# A nanobody against a halobacterial DUF5615 protein

The target is a DUF5615 domain-containing protein from Halobacteria, or possibly one domain of it.

Target sequence: MEYRILVDENTSPRVAESLRGKGYAAEHVHDVLEEGVDDETIAATAREQGYTVLTHDSDFLDPEKRGSIPVVYYGDDTMDTYEIADRVDELITWIPDPRDLPPVTNLSEWK

The site centres on a helix bearing the target's Glu90, Thr93 and Trp94, and continues through Ile95, Pro96 and Asp97 to Asp100. Its Met1 and Glu2 lie nearby, so the surface mixes nonpolar side chains with acidic ones.

Starting nanobody: EVQLVESGGGLVQPGRSLTLSCAASGFDFREYIMGWYRQAPGKQRELVAAIRDDRTLYADSVKGRFTISRDNAKNSIYLQMNSLRPEDTALYYCARVKKYNARSYDKYWGQGTQVTVSS

Computed backbone of the complex, before any changes:
Amino acid sequence: MEYRILVDENTSPRVAESLRGKGYAAEHVHDVLEEGVDDETIAATAREQGYTVLTHDSDFLDPEKRGSIPVVYYGDDTMDTYEIADRVDELITWIPDPRDLPPVTNLSEWK
Amino acid sequence: EVQLVESGGGLVQPGRSLTLSCAASGFDFREYIMGWYRQAPGKQRELVAAIRDDRTLYADSVKGRFTISRDNAKNSIYLQMNSLRPEDTALYYCARVKKYNARSYDKYWGQGTQVTVSS
């Protein structure tokens, strides 16, 4: 099974573009859902379509909001598009099967 | 033929320690990311620890208590499990995760060794 990455609305669409340039299946939430949808709708879509959610939104750290979906989180506002994509690439190199990803992964650990 | 043979599981009391071993054969051991996974009854399999060269990765639930190590001369990985808790009860699998430079992966599992932490 290959990763499918859903980049949430608080992260630049250029991150999804950079991940696609690295060969990953990545979409920005604005390309697959209506603008303004809530976190519950994002989580439901991710669960149904097998996405791993890449997010800056700390609300996804709450198990009640994310449910069973795997979340890749970054809290550093200064991290640019290339660094986010590079750290995701490193994460996937170490954990190539998305079924093995922990419920929450913090990109700060993936320099 | 690829073989991964786990050993060292058993029944232990909470707070005690165990060391798991995995002997690998049939592939170029040095070229692979190796790992330990576990599956508790009724739960999904989860990554416990992984190792590539000197770099290691741990699940948050085991950081500070478990240590993965690797001996390339013996084609083996180990998991030192300290301060064991009942929540660590699971079937523990040695895994060949991925060839470091490969684009794709073909994860391979051992048969597992049972760890039971109970009073």

Numbering runs sequentially along each chain and follows no antibody scheme. At the start, the binder's CDR1 and CDR2 loops meet the target around Trp94, CDR3 covers the target's Pro96, and framework residues add further contacts.

All structures here are predictions, and every outcome is computed from them, not measured. Each variant mutates the working design, meaning the best binder so far, and is compared with it.

## The acidic patch and the helix face

What happens when Arg55Glu, Asn101Gly and Lys107Tyr are combined? In CDR2, Arg55 forms a salt bridge with the target's Glu90 and leans on its Trp94. In CDR3, Asn101 has no lasting contact, while Lys107 pairs with the target's Asp97 and Asp100.

The variant is predicted to bind better and becomes the working design. Tyr107 lies against the target's Pro96 and Asp97 and hydrogen-bonds to Asp100, and the binder's Lys99 now reaches the target's Tyr24, Asp89 and Ile92. These gains may outweigh placing Glu55 near the like-charged Glu90, though no single mutation can be credited.

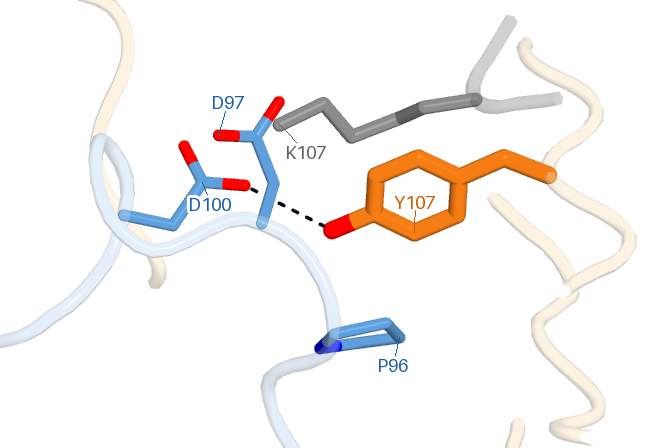
Lys107Tyr beside the target's Pro96, Asp97 and Asp100, with the old side chain gray, the new one orange and target residues blue. In every panel, a dashed line is a polar contact in that particular model; the text counts only contacts that most of the models share.

How does CDR2 respond to Ile51Val with Leu57Gly? Ile51 only grazes the target's Trp94, whereas Leu57 nestles against its Trp94, Ile95 and Trp110.

This pair scores far below the working design, and the binder cannot be placed reliably. Glycine removes a side chain from a nonpolar patch and loosens the backbone, a plausible cause, although Ile51Val may contribute.

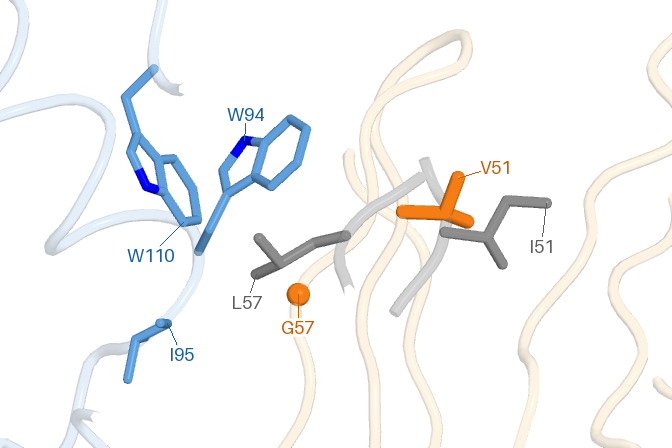
Leu57Gly and Ile51Val with the target's Trp94, Ile95 and Trp110.

What about Leu57Phe, at that same patch, together with Lys99Leu and Tyr105Val in CDR3? Lys99 hydrogen-bonds to the target's Tyr24 and pairs with its Asp89. Tyr105 hydrogen-bonds to the backbone of the target's Met1 and touches its Pro96.

Predicted binding is much worse, with no dependable arrangement of the two chains. Leucine and valine cannot supply those polar bonds, and phenylalanine might crowd the patch, but these effects cannot be separated.

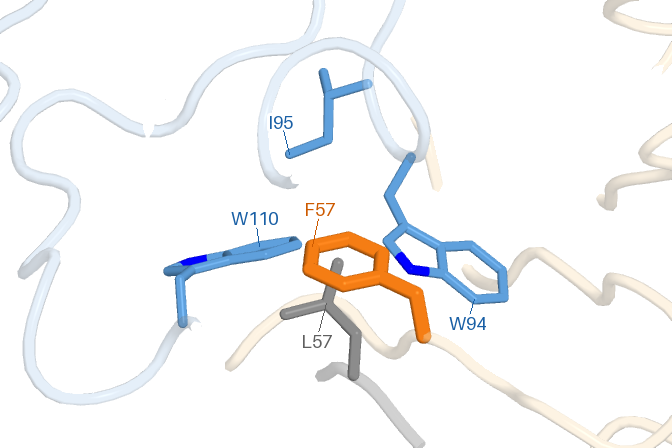
Leu57Phe with the target's Trp94, Ile95 and Trp110.

What follows from Ile51Leu with Tyr105Phe? Ile51 sits at the fringe of the interface, and Tyr105 offers its hydroxyl to the backbone of the target's Met1.

The mutations are predicted to destabilize the complex greatly, leaving its geometry uncertain. The missing hydroxyl could be responsible. So could position 51, which may help shape CDR2, since both variants that alter it fare badly.

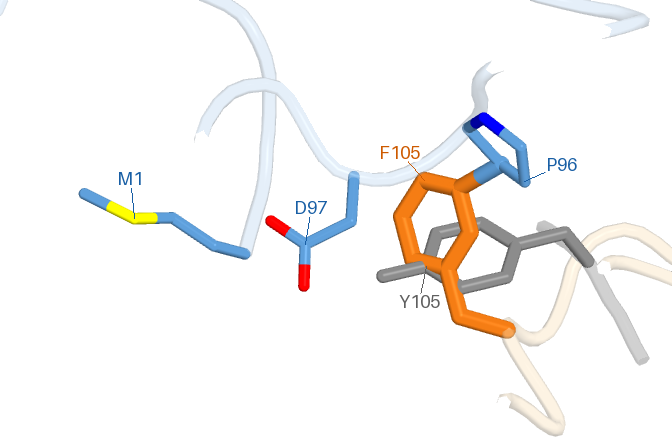
Tyr105Phe near the target's Met1, Pro96 and Asp97.

How do Arg52Ser and Tyr107Pro fare? Arg52 in CDR2 makes a salt bridge to the target's Glu90 and lies along its Trp94, while Tyr107 contacts the target's Pro96, Asp97 and Asp100.

The variant scores far below the working design and yields no trustworthy model of the complex. Serine is probably too short to replace arginine, and proline both removes a hydrogen-bonding group and constrains CDR3.

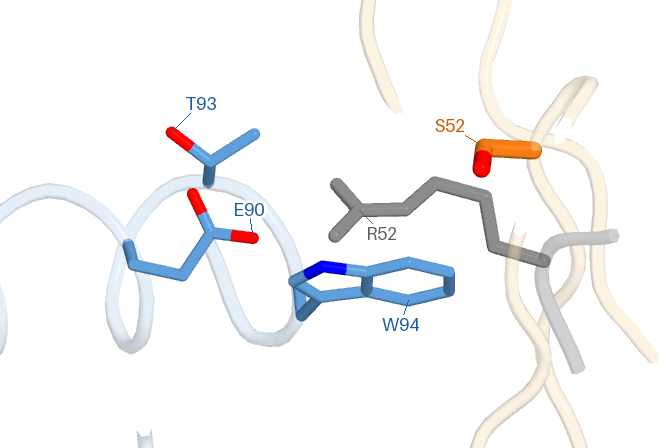
Arg52Ser with the target's Glu90, Thr93 and Trp94.

What is the effect of Ile33Met, Arg52Gly and Glu55Ile? All three original residues touch the target's Trp94. Ile33 in CDR1 also meets its Thr93, while Arg52 and Glu55 present opposite charges to its Glu90.

Much worse binding is predicted, and the binder's placement is unclear. Any relief from removing the acid at position 55 is apparently not enough. Losing Arg52 is again a suspect, though it is not tested alone.

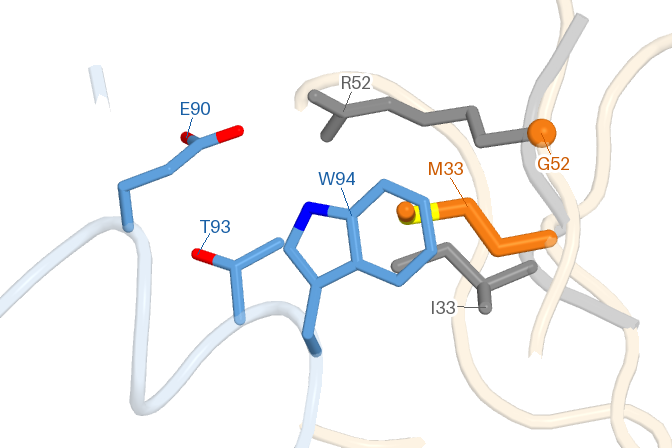
Ile33Met and Arg52Gly by the target's Glu90, Thr93 and Trp94, with the variant overlaid on the earlier design's pose.

## CDR3 and the surroundings of the target's Trp94

Where does Ile33Tyr with Arg103Lys land? Ile33 rests on the target's Thr93 and Trp94. Arg103 in CDR3 forms a salt bridge with the target's Glu2 and a hydrogen bond with its Gly23 backbone.

It scores below the working design, without a model firm enough to show new contacts. Lysine keeps the charge but may not reproduce arginine's hydrogen bonding, and tyrosine may be bulky for position 33.

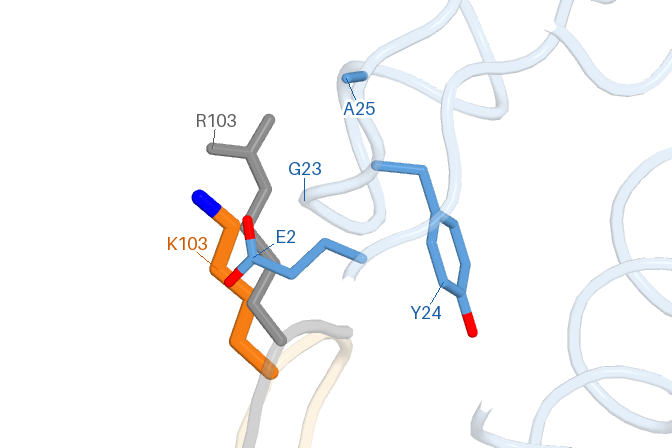
Arg103Lys near the target's Glu2, Gly23 and Tyr24.

What does Val97Trp do on its own? Val97 in CDR3 touches the target's Pro96.

This mutation is predicted to stabilize the complex greatly and joins the working design. Trp97 contacts the target's Trp94 and Pro96 and hydrogen-bonds to the backbone of its Thr93. The binder shifts, bringing its Ala102 to Pro96 and its Ser104 to the target's Met1, while its Lys63 and Lys99 lose salt bridges. Tryptophan likely suits this spot by combining a broad ring with a hydrogen-bond donor.

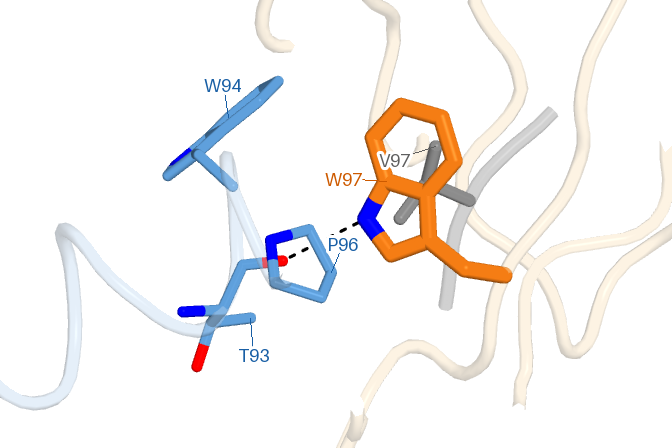
Val97Trp with the target's Thr93, Trp94 and Pro96.

How does Leu57Asn compare? In the shifted complex, Leu57 sits against the target's Trp94 and Trp110.

The two designs score about level, so leucine stays. Asn57 touches both tryptophans too, which suggests that a side chain of similar size can serve here even when polar.

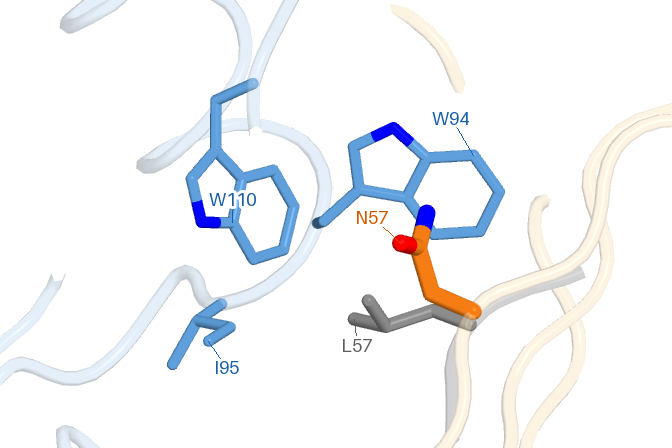
Leu57Asn with the target's Trp94, Ile95 and Trp110.

What comes of Ala50Met with Arg103Trp? Ala50 in CDR2 abuts the target's Trp94, and Arg103 now contacts the target's Glu2, Tyr24 and Gly23 backbone.

The variant is predicted to bind far worse. Both positions keep their partners, with Met50 adding the target's Ile95 and Trp103 its Tyr3. The binder's Lys99 regains its polar bonds, but Ala102 and Ser104 let go of the target's Pro96 and Met1. The extra bulk may disturb the fit despite the new contacts.

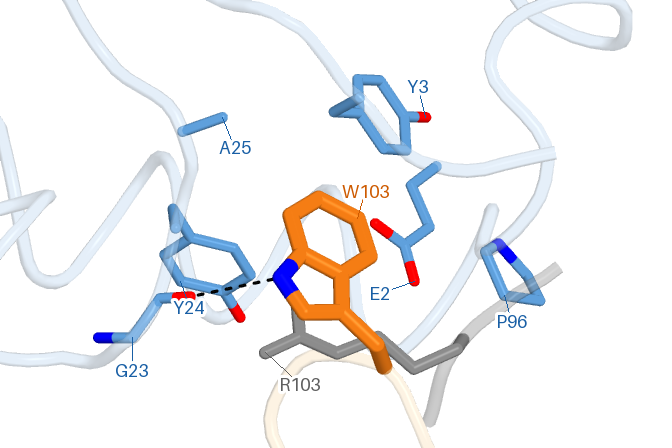
Arg103Trp among the target's Glu2, Tyr3, Gly23 and Tyr24.

And how does Glu55Asp perform? Glu55 now touches just the target's Trp94.

Predicted binding is essentially unchanged, and the working design keeps glutamate. Asp55 maintains the same contact, so the length of this acid seems to matter little.

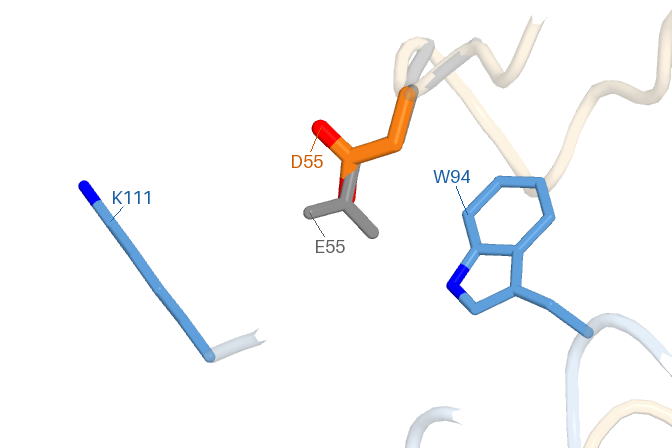
Glu55Asp with the target's Trp94 and Lys111.

What happens with Ala50Met alone, where a single methyl group has been facing the target's Trp94?

It scores far below the working design. Met50 still touches Trp94, so the contacts do not explain the drop, though there may be room only for a small residue. This mutation could account for the earlier loss alongside Arg103Trp, whose own effect remains unknown.

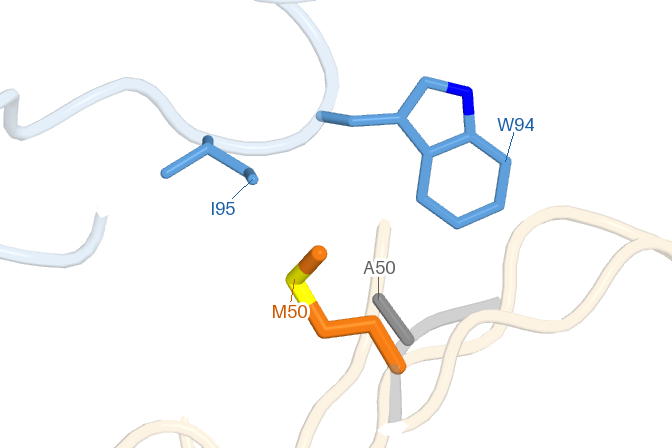
Ala50Met beside the target's Trp94 and Ile95.

How do Glu55Arg, Trp97Val and Tyr107Glu act together? Glu55 meets the target's Trp94, Trp97 spans its Thr93, Trp94 and Pro96, and Tyr107 touches its Pro96 and bonds to its Asp100.

A large destabilization is predicted, with no well-defined complex. Valine gives up tryptophan's reach, and Glu107 would probably be repelled by the target's Asp97 and Asp100.

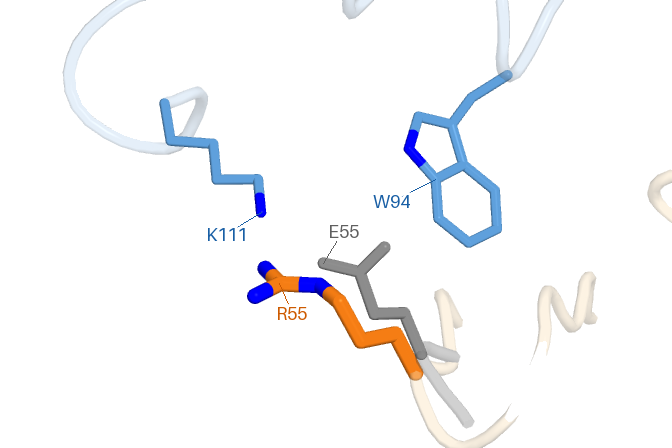
Glu55Arg near the target's Trp94 and Lys111, with the variant overlaid on the earlier design's pose.

## The target's amino terminus and Pro96 loop

What do Tyr105Ser and Tyr107Arg do in CDR3? Tyr105 now rests against the target's Glu2, while Tyr107 contacts its Pro96 and Asp100.

The pair scores above the working design and is carried forward. Ser105 hydrogen-bonds to Glu2 through both backbone and side chain. Arg107 keeps the Pro96 contact and forms a salt bridge with the target's Asp97, while the framework's Gln44 and Leu47 engage the target's Arg99 and Asp100, respectively. A small hydroxyl and a positive charge plausibly suit this acidic surface, though their shares are unknown.

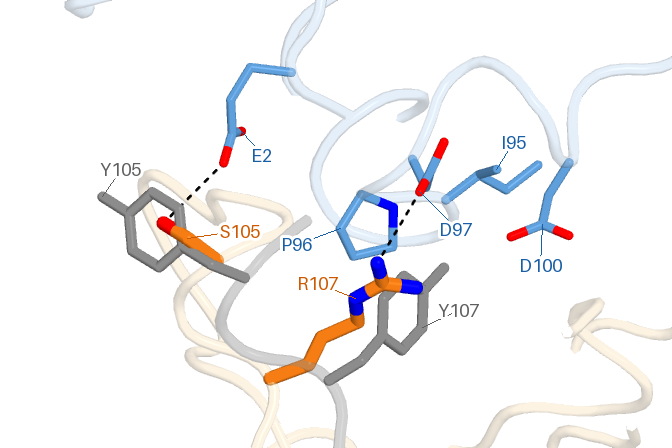
Tyr107Arg and Tyr105Ser with the target's Glu2, Pro96, Asp97 and Asp100.

What does Trp97Val alone do in this setting? Trp97 no longer touches the target's Trp94, but still bonds to its Thr93 backbone and covers its Pro96.

The reversion is predicted to bind much worse, and no reliable placement emerges. Valine can neither make that side-chain hydrogen bond nor cover as much surface, which likely explains why tryptophan is favored in both settings.

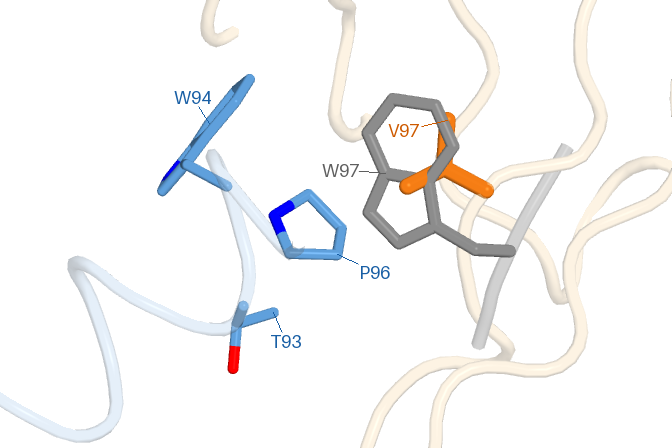
Trp97Val by the target's Thr93, Trp94 and Pro96, with the variant overlaid on the earlier design's pose.

How does Leu57Ile with Ser104Gln fare? Leu57 touches the target's Trp94, Ile95 and Trp110. Ser104 in CDR3 hydrogen-bonds with the target's Met1 backbone, Glu2 and Asp97.

This variant scores below the working design. Ile57 loses Ile95, and Gln104 trades serine's partners for the target's Ile92 backbone and Pro96. The binder's Arg107 gains a salt bridge to the target's Asp100, but some framework contacts lapse. Glutamine may be too long for serine's niche, although Leu57Ile could share the cost.

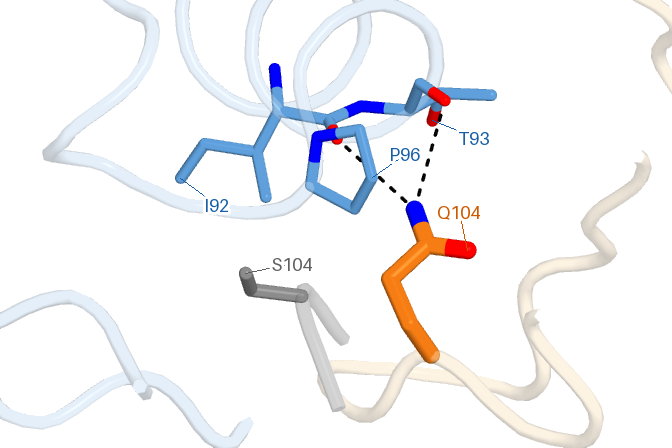
Ser104Gln with the target's Ile92, Thr93 and Pro96, the old binder superimposed on the new pose.

What results from Ile33Tyr with Ser104Met? Ile33 now touches only the target's Thr93, and Ser104 has the same polar partners as before.

Worse binding is predicted. Tyr33 adds the target's Trp94, but Met104 meets only its Thr93. The binder's Lys99 gains a salt bridge, while Arg52 loses the target's Glu90 and Ser105 loses its bonds to the target's Glu2. Disrupting the serine network is a likely cause, but Ile33Tyr also appears in an earlier lower-scoring variant.

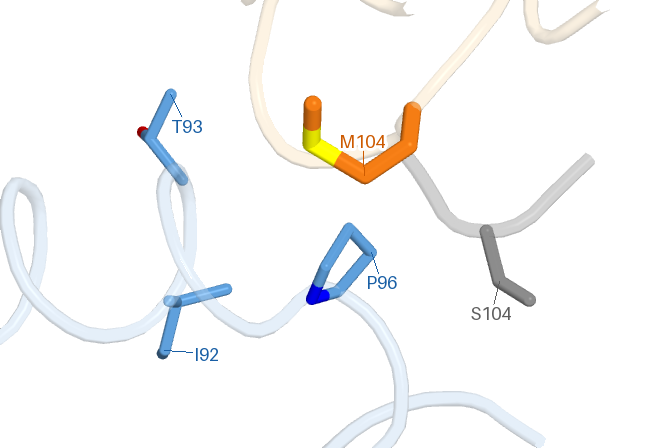
Ser104Met with the target's Ile92, Thr93 and Pro96, the old binder superimposed on the new pose.

## The whole interface

The best design overall carries Arg55Glu, Val97Trp, Asn101Gly, Tyr105Ser and Lys107Arg relative to the start. It is predicted to bind far better than the starting nanobody, and its interface is modelled with confidence.

Final sequence: EVQLVESGGGLVQPGRSLTLSCAASGFDFREYIMGWYRQAPGKQRELVAAIRDDETLYADSVKGRFTISRDNAKNSIYLQMNSLRPEDTALYYCARWKKYGARSSDRYWGQGTQVTVSS

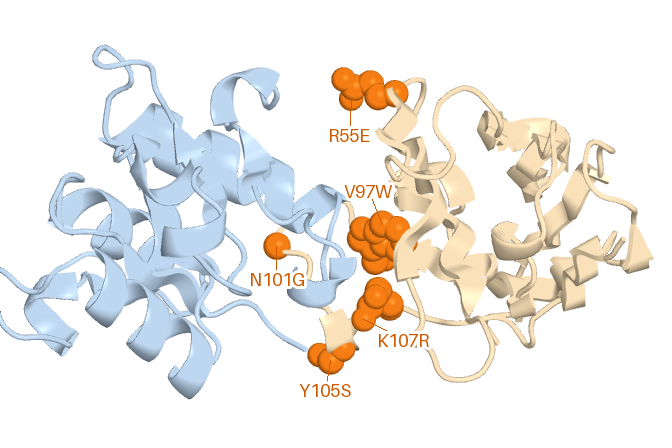
The final complex, with the target pale blue, the binder pale orange and side chains that differ from the start as orange spheres.

The predictions most clearly favor tryptophan at binder position 97, covering the target's Pro96 and bonding to its Thr93 backbone. Around the target's Trp94, they favor a small Ala50 and a medium-sized residue at 57, either leucine or asparagine, while position 55 accepts either acid.

With less certainty, because the mutations come in groups, they favor polar partners for the target's acids: Arg52 for Glu90, Arg107 for Asp97, and serines at 104 and 105 around Glu2.

The predictions argue directly against methionine at binder position 50 and valine at 97. The combined variants also suggest avoiding glycine at 57, long side chains at 104, proline or glutamate at 107, and replacements for Ile33, Ile51 or Arg52.